The target is a bacterial protein-glutamate methylesterase.

Target sequence: MGGKIVVVGSSTGGTEALKVFLSAMPEHAPAILIAQHMPELFTRSFAERLDHLCAVHVKEAGHHEDIVAGHVYLAPGHSHLSLECVAGKYRTVLSRDPPVNRHRPSVEVLFHSAARCLGANAIGVMLTGMGKDGAAAMLEMKRAGAYNFAQDEASCVVFGMPREAIALGAVDEVLPLDRIAERVLARVR

Starting binder sequence: MSEEEKKETKEEKREILEELSEAVYNLFFRLLKGGGEMSDRIFDRLIDLYLRIQDKLYEIDDELEEQ

Here is the predicted structure of the unmutated complex.
């Protein structure tokens, strides 16, 4: 029921931002995929810490895992995370393709796959971070029917990636960090 | 400063930041290996520091490419 999938991008300041966002999610939240710029050594520990903190189940994403409600899939630091639709079901895809926008994982890769595979079933969230990674793909998501949020300047550690997404016209709502989860949930139902 | 001196200064700064980045990464590895007990505050601050160094490195790389 619902069928919405949430994709989230973040960088500098993102560990705090993700804790605020995810800790507000109920046990039956829509599935969430996350590309946080973070090296390989950090991602498993971060996912474990979020899992203990949150009502949702958080893990480091594996390759070809079913994407299901109540679960959060964090891109491992050694790969790009994307999603695909196979036989009417969504699953994760990991790739070791070269860095995009100097990053692997890249937000651009994740959001592009959401634009291609989810269309109007996607909800995009751009959180704090330096640079522009993911902004162009977020516009692709909006053009494909997704509804997109960005963290506002006042609550960002670095107002870079959200600023770039907003400037491209990719964002439907700009909100303080602590208001994004409730508005995402309102868009699901 | 000459353009050559400006470039050399940026390259020296870049070198120091790369060393700091590696030092932060190695510190995190040792803390994790040392029993795995690390407060959320320390964990978050180490990741934040690492990313801020990377942000600065990318800024310098962009500036060098403009040359």
């Amino acid at each position: 029921m619902g069928g919405k999938i949430v994709v989230v991008g973040s960088s500098t300041g993102g560990t705090e931002a993700l804790k605020v966002f995810l800790s507000a999610m109920p046990e039956h939240a829509p599935a969430i995929l996350i590309a946080q710029h973070m090296p390989e050594l950090f991602t498993r520990s971060f996912a474990e810490r979020l899992d203990h903190l949150c009502a949702v189940h958080v893990k480091e994403a594996g390759h070809h895992e079913d994407i299901v409600a109540g679960h959060v899939y964090l891109a491992p630091g050694h790969s790009h995370l994307s999603l695909e639709c196979v036989a009417g079901k969504y699953r994760t895809v990991l790739s070791r393709d070269p860095p995009v926008n100097r990053h692997r994982p890249s937000v651009e890769v994740l959001f592009h796959s959401a634009a291609r595979c989810l269309g109007a079933n996607a909800i995009g969230v751009m959180l704090t971070g330096m640079g522009k990674d993911g902004a162009a793909a977020m516009l692709e998501m909006k053009r494909a029917g997704a509804y997109n949020f960005a963290q506002d300047e006042a609550s960002c550690v670095v107002f870079g990636m959200p600023r770039e997404a907003i400037a491209l016209g990719a964002v439907d709502e700009v909100l303080p960090l602590d208001r994004i989860a409730e508005r995402v949930l309102a868009r699901v139902r | 400063m000459s353009e050559e001196e400006k470039k050399e200064t940026k390259e020296e700064k870049r070198e120091i930041l790369e060393e700091l980045s590696e030092a932060v990464y190695n510190l995190f590895f040792r803390l994790l290996k040392g029993g795995g007990e690390m407060s959320d505050r320390i964990f978050d601050r180490l990741i934040d520091l690492y990313l801020r160094i990377q942000d600065k490195l990318y800024e310098i790389d962009d500036e060098l490419e403009e040359q």

All structures and binding effects here are model predictions, not experimental findings.

## Variant 1: positions 38, 43 and 51

Problem: The binder's loop residue Met38 hydrogen-bonds through its backbone to the target's Arg49. On binder helix 2, Phe43 packs against the target's Ser45, Phe46 and Arg49, and Leu51 against Thr12. Does binding survive Met38 to Leu, Phe43 to Ile and Leu51 to Ile intact?

Solution: No, predicted binding weakens sharply, and the starting design remains the current lead. With no reliable pose, the contacts cannot explain why, though Ile may poorly replace a broad aromatic ring.

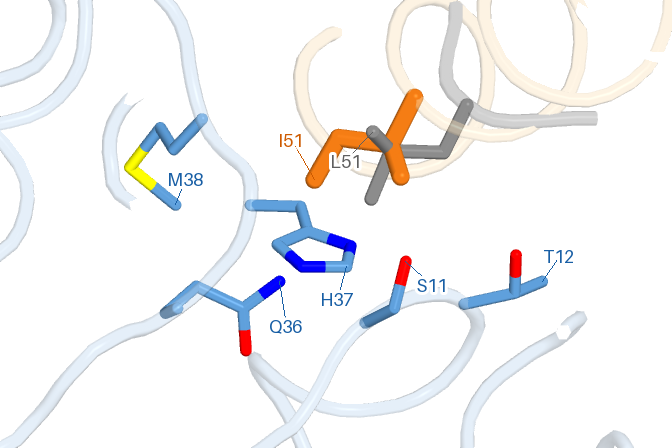
Leu51 to Ile near the target's Thr12 and His37, with the old side chain gray, the new one orange and target residues blue. Here and below, any dashes link polar atoms that lie close in one sampled model; some don't hold up in repeat predictions, and the text doesn't count them.

## Variant 2: positions 39, 43 and 51

Problem: Ser39, in the binder's loop, only grazes the target's Arg49. Would Ser39 to Arg, with Phe43 to Tyr and Leu51 to Tyr, tighten or loosen the grip?

Solution: Loosen it greatly, the model predicts, and no convincing complex emerges. Repulsion from the target's Arg49 or crowding by the tyrosines could be responsible.

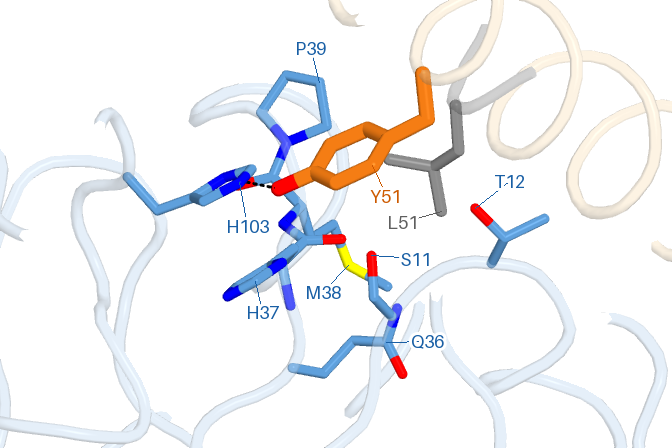
Leu51 to Tyr near the target's Thr12, Gln36 and His37.

## Variant 3: positions 28, 29 and 47

Problem: On binder helix 1, Phe28 touches the target's Leu41 and Phe42, and Phe29 touches Leu41. On helix 2, Ile47 meets the target's Thr15, Met38 and Phe42. Is the variant with Phe28 to Gln, Phe29 to Met and Ile47 to Ala a poorer binder than the current lead?

Solution: Yes, it is predicted to be poorer. Met29 reaches the target's Leu41 and Phe42, but Gln28 keeps only Phe42 and Ala47 has no stable contact. This greasy patch probably loses too much nonpolar cover.

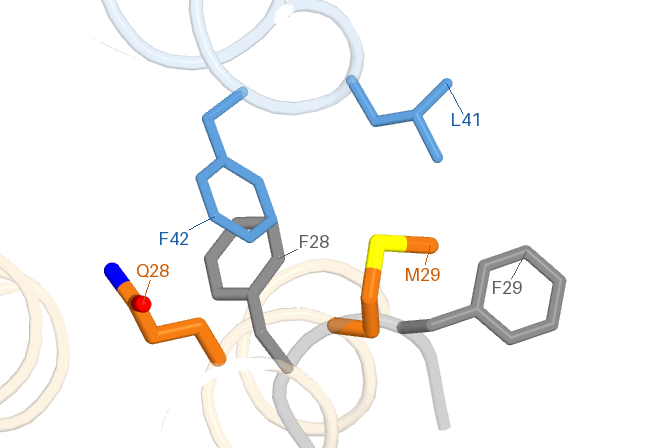
Phe28 to Gln and Phe29 to Met beside the target's Leu41 and Phe42.

## Variant 4: positions 28, 32 and 62

Problem: Like Phe28, the binder's Leu32 rests on the target's Leu41, while Asp62 forms a salt bridge with its Arg102. Do Phe28 to Glu, Leu32 to Phe and Asp62 to Asn weaken or strengthen the association?

Solution: They weaken it greatly in the prediction. Glu28 retains only the target's Phe42, Phe32 shifts to Ser45, and neutral Asn62 loses the salt bridge. Putting a charge against a hydrophobic patch is likely costly.

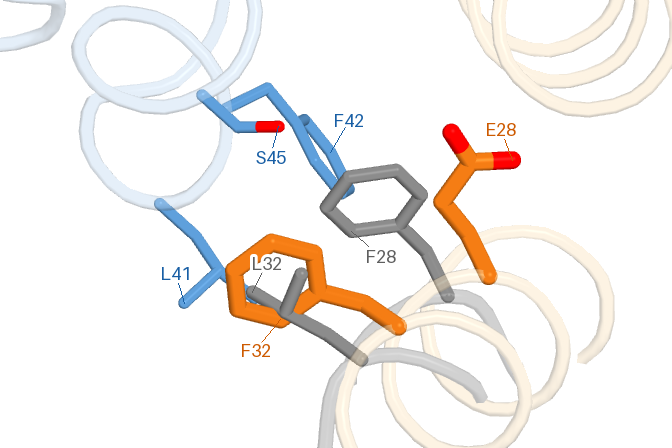
Phe28 to Glu and Leu32 to Phe near the target's Leu41, Phe42 and Ser45.

## Variant 5: positions 25, 40 and 48

Problem: Tyr25, on binder helix 1, covers the target's Pro39, Leu41 and Phe42. On helix 2, Asp40 pairs with the target's Arg49, and Asp48 brushes Thr12 and Gly13. Does binding survive Tyr25 to Asp, Asp40 to Arg and Asp48 to Lys?

Solution: No, predicted binding falls steeply, leaving no trustworthy pose. Plausibly, Asp suits the nonpolar patch badly and the new Arg repels the target's Arg49.

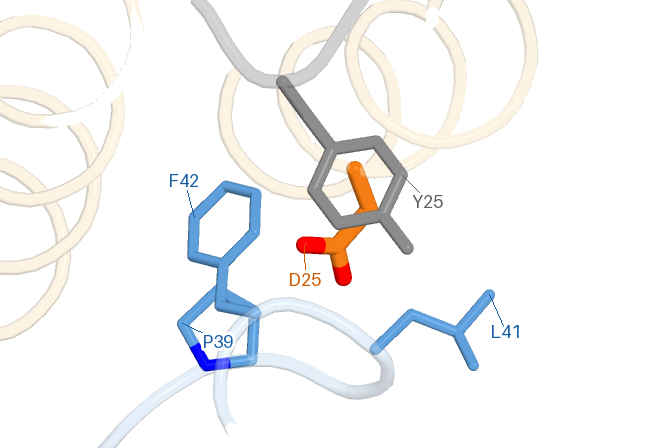
Tyr25 to Asp beside the target's Pro39, Leu41 and Phe42.

## Variant 6: positions 39, 43 and 51 again

Problem: The binder's Ser39 and Phe43 sit by the target's Arg49, and Leu51 by its Thr12. Would Ser39 to Arg, Phe43 to Asn and Leu51 to Ile tighten or loosen the grip?

Solution: Loosen it considerably, according to the model, which again cannot place the binder with confidence. Losing Phe43 is a shared suspect with variants 1 and 2, but all three also change Leu51.

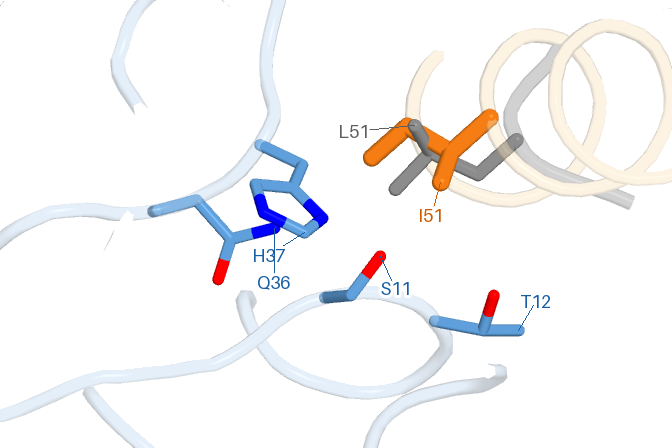
Leu51 to Ile near the target's Ser11, Thr12, Gln36 and His37.

## Variant 7: positions 32, 36 and 50

Problem: The binder's Leu32 touches the target's Leu41, loop residue Gly36 makes no lasting contact, and Tyr50 on helix 2 lies against the target's Pro39. Do Leu32 to His, Gly36 to Leu and Tyr50 to Phe make a poorer binder?

Solution: No, a roughly equivalent one by prediction, so the current lead stays. His32 skims the target's Leu41 and Ser45, Leu36 stays unengaged, and Phe50 keeps Pro39. The ring at 50 seems to matter more than its hydroxyl.

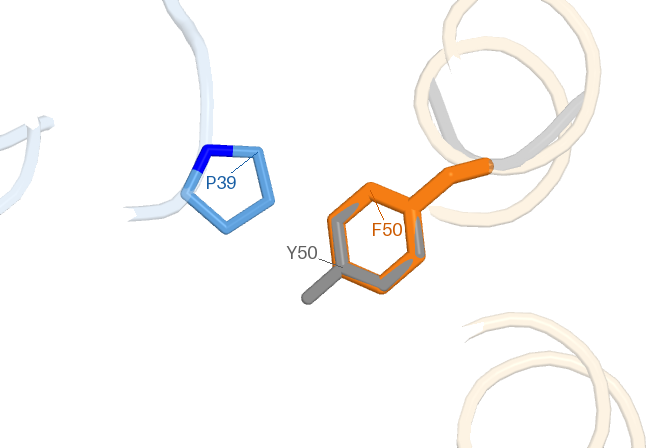
Tyr50 to Phe against the target's Pro39.

## Variant 8: positions 47, 51 and 58

Problem: Along binder helix 2, Ile47 contacts the target's Thr15, Met38 and Phe42, and Leu51 its Thr12. Tyr58 packs against the target's Arg102 and His103 and hydrogen-bonds with Arg102. Do Ile47 to Ala, Leu51 to Asn and Tyr58 to Asn weaken or strengthen the association?

Solution: They strengthen the predicted association, and this variant becomes the current lead. Ala47 and Asn58 keep only the target's Phe42 and Arg102, respectively. Asn51 still touches Thr12 and adds a hydrogen bond to the target's His37 backbone, suggesting that this spot suits a small polar group. The binder's Tyr25 and Asp44 also gain hydrogen bonds, to the target's Glu40 backbone and Thr15. No single mutation can take the credit.

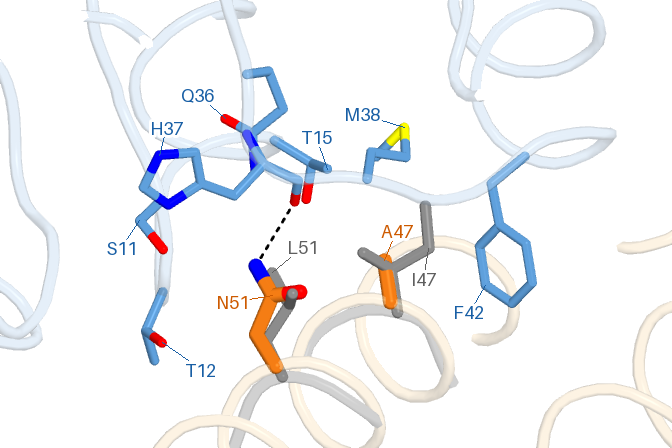
Leu51 to Asn and Ile47 to Ala near the target's Thr12, His37, Met38 and Phe42.

## Variant 9: positions 28, 50 and 55

Problem: The binder's Phe28 covers the target's Leu41 and Phe42, and Tyr50 its Pro39. Asp55, on helix 2, hydrogen-bonds to the target's Thr12 and touches Met130. Does binding survive Phe28 to Leu, Tyr50 to Thr and Asp55 to Asn intact?

Solution: No, it is predicted to weaken. Leu28 and Asn55 keep their partners, but Thr50 trades the target's Pro39 for Phe42, which the binder's Tyr25 loses. Removing aromatic rings may leave a looser fit.

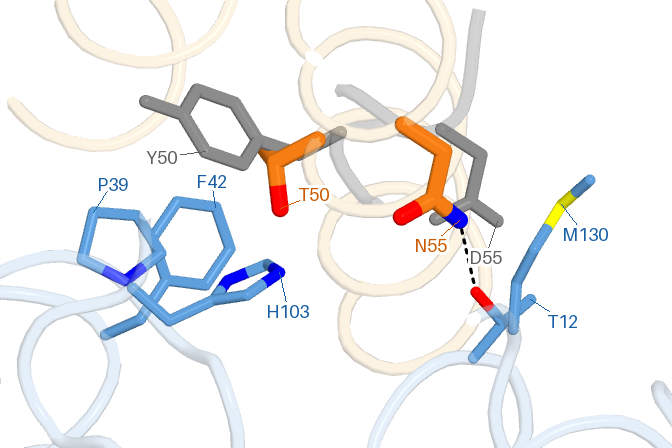
Asp55 to Asn and Tyr50 to Thr near the target's Thr12, Pro39, Phe42 and Met130.

## Variant 10: positions 43, 47 and 50

Problem: The binder's Phe43 now nestles among the target's Met38, Phe42, Ser45, Phe46 and Arg49. Ala47 touches the target's Phe42, and Tyr50 its Pro39. Would Phe43 to Tyr, Ala47 to Ile and Tyr50 to Met tighten or loosen the grip?

Solution: Loosen it by a wide predicted margin. Ile47 gains packing and Met50 reaches the target's Pro39 and Phe42, yet Tyr43 holds only Arg49. The largely nonpolar pocket may not tolerate a hydroxyl, particularly with a bulkier neighbor at 47.

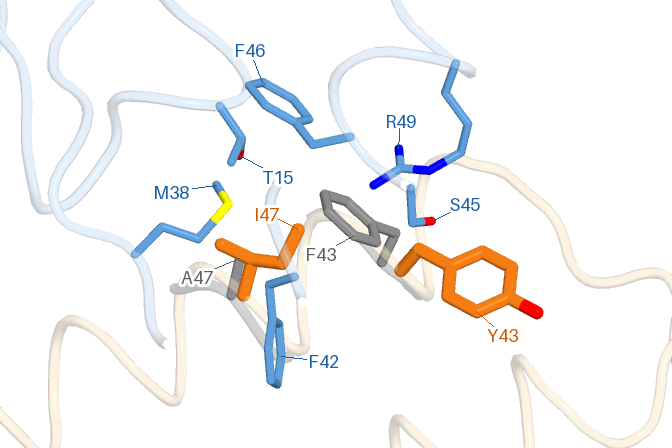
Phe43 to Tyr and Ala47 to Ile near the target's Met38, Phe42, Phe46 and Arg49.

## Variant 11: positions 29, 46 and 65

Problem: The binder's Phe29 touches the target's Leu41. On helix 2, Leu46 grazes the target's Phe42, and Glu65 pairs with Arg102. Is the variant with Phe29 to Leu, Leu46 to Ile and Glu65 to Ala a poorer binder?

Solution: No, it is predicted to be about equal, and it is not carried forward. Leu29 keeps the target's Leu41, Ile46 packs against Phe42, and Ala65 gives up the salt bridge. That bridge may be dispensable, or the added packing may offset its loss.

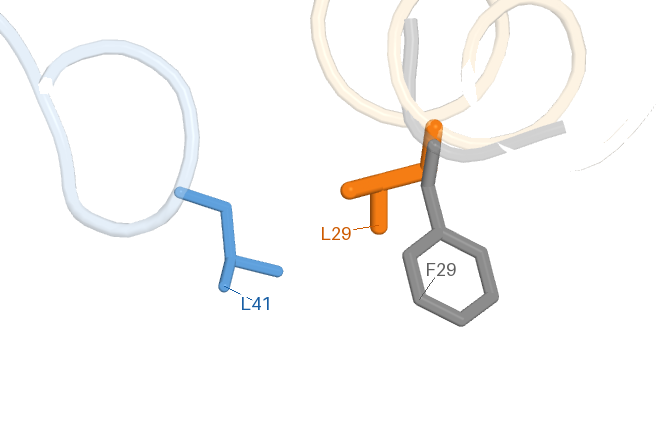
Phe29 to Leu beside the target's Leu41.

## Variant 12: positions 25, 28 and 62

Problem: The binder's Tyr25 and Phe28 share the target's Leu41 and Phe42, with Tyr25 also reaching Pro39 and the Glu40 backbone. Asp62 pairs with the target's Arg102. Do Tyr25 to Val, Phe28 to Leu and Asp62 to Glu weaken or strengthen the association?

Solution: They weaken it in the model. Leu28 keeps its contacts, but Val25 scarcely reaches the patch and has no hydroxyl for the hydrogen bond. Glu62 merely brushes the target's Arg102, so charge alone appears insufficient there.

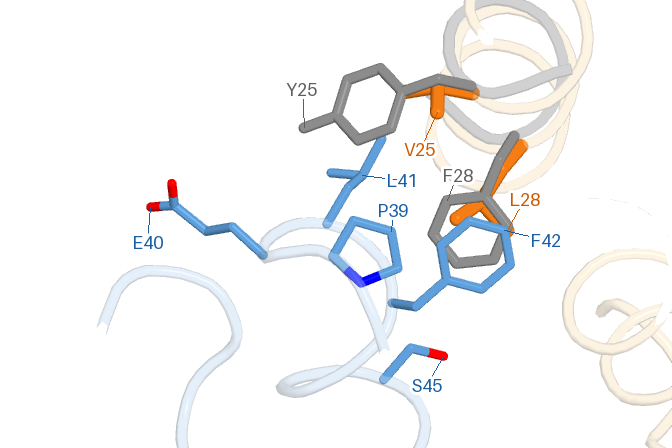
Tyr25 to Val and Phe28 to Leu near the target's Pro39, Glu40, Leu41 and Phe42.

## Variant 13: positions 40, 43 and 47

Problem: The binder's Asp40 pairs with the target's Arg49, Phe43 fills the adjacent pocket, and Ala47 touches the target's Phe42. Does binding survive Asp40 to Gln, Phe43 to Asp and Ala47 to Leu?

Solution: No, predicted binding drops heavily. Gln40 touches the target's Arg49 without a salt bridge, and Leu47 reaches Thr15, Met38 and Phe42. Asp43 hydrogen-bonds to the target's Ser45 and pairs with Arg49, but these polar links apparently cannot replace a buried ring.

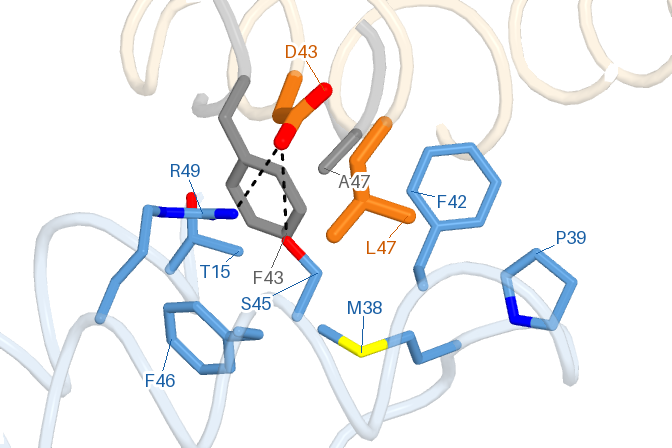
Phe43 to Asp and Ala47 to Leu near the target's Met38, Phe42, Ser45 and Arg49.

## Variant 14: positions 29, 44 and 50

Problem: The binder's Phe29 touches the target's Leu41, and Tyr50 its Pro39. Asp44, on helix 2, bonds with the target's Thr15 and Lys19 but lies against negatively charged Glu16. Would Phe29 to Ala, Asp44 to His and Tyr50 to Trp tighten or loosen the grip?

Solution: Tighten it, the model predicts, making this the current lead. His44 keeps the hydrogen bond to the target's Thr15 and packs against Thr15 and Glu16, while the binder's Asp40 takes over Lys19. Trp50 spans the target's Met38 and Pro39, and Ala29 hardly touches Leu41. Relieved repulsion and a broader ring may both help.

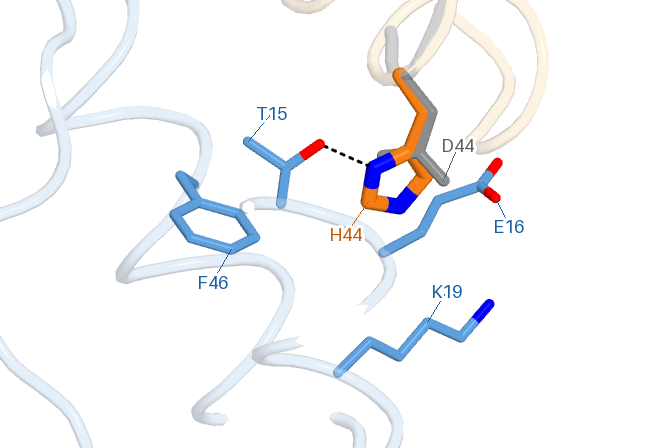
Asp44 to His near the target's Thr15, Glu16 and Lys19.

## Variant 15: positions 28, 48 and 62

Problem: The binder's Phe28 now covers the target's Leu41, Phe42 and Ser45. Asp48 hydrogen-bonds to the target's Gly13 backbone, and Asp62 pairs with its Arg102. Do Phe28 to Leu, Asp48 to Leu and Asp62 to Ile make a poorer binder?

Solution: Yes, a poorer one by prediction. Leu28 loses the target's Ser45, while Leu48 and Ile62 make only glancing contacts. The likely cost is lost polar bonds with little packing in return.

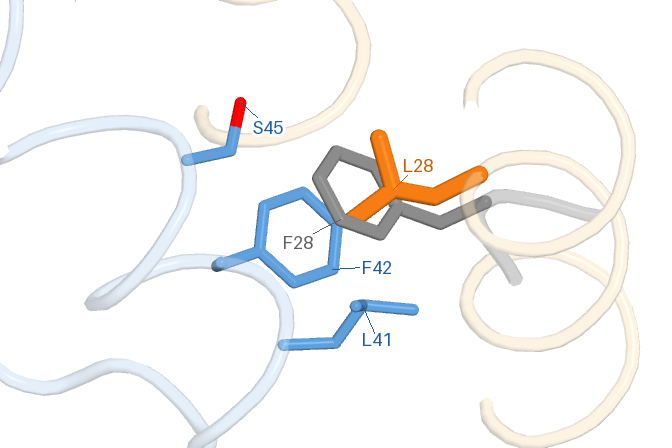
Phe28 to Leu beside the target's Leu41, Phe42 and Ser45.

## What the predictions favor

Variant 14 is the best design, with a confidently modelled interface and far better predicted binding than the start. It carries Phe29 to Ala, Asp44 to His, Ile47 to Ala, Tyr50 to Trp, Leu51 to Asn and Tyr58 to Asn.

Final binder sequence: MSEEEKKETKEEKREILEELSEAVYNLFARLLKGGGEMSDRIFHRLADLWNRIQDKLNEIDDELEEQ

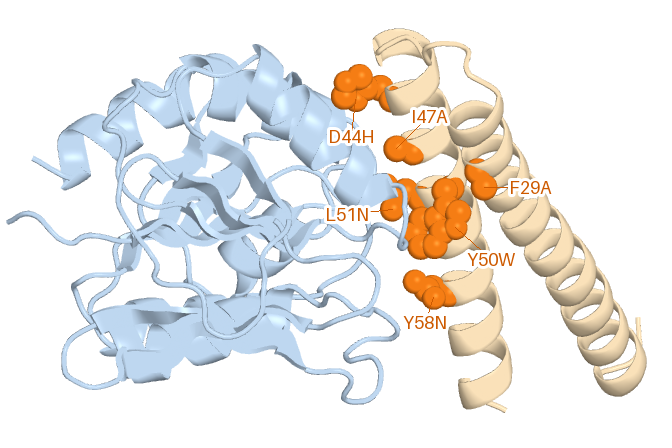
The final complex, with the target pale blue, the binder pale orange and side chains that differ from the start as orange spheres.

Because mutations always come in groups, each preference is an inference. The predictions favor an aromatic center, with the binder's Phe43 in the pocket by the target's Met38, Phe46 and Arg49. The binder's Tyr25 and Phe28 cover the target's Leu41 and Phe42, and a ring at 50 covers its Pro39. Binder positions 29 and 47 can be small.

Around this center, the models favor well-placed polar groups on the binder: His44 by the target's Thr15 and Glu16, Asp48 at its Gly13 backbone, Asn51 at its Gln36 and His37, and Asp55 at its Thr12. The binder's Asp40 complements the target's Lys19 and Arg49, and Asp62 its Arg102.

The predictions argue against replacing the binder's Phe43, even with Tyr, against shrinking or charging positions 25 and 28, and against placing positive charge near the target's Arg49.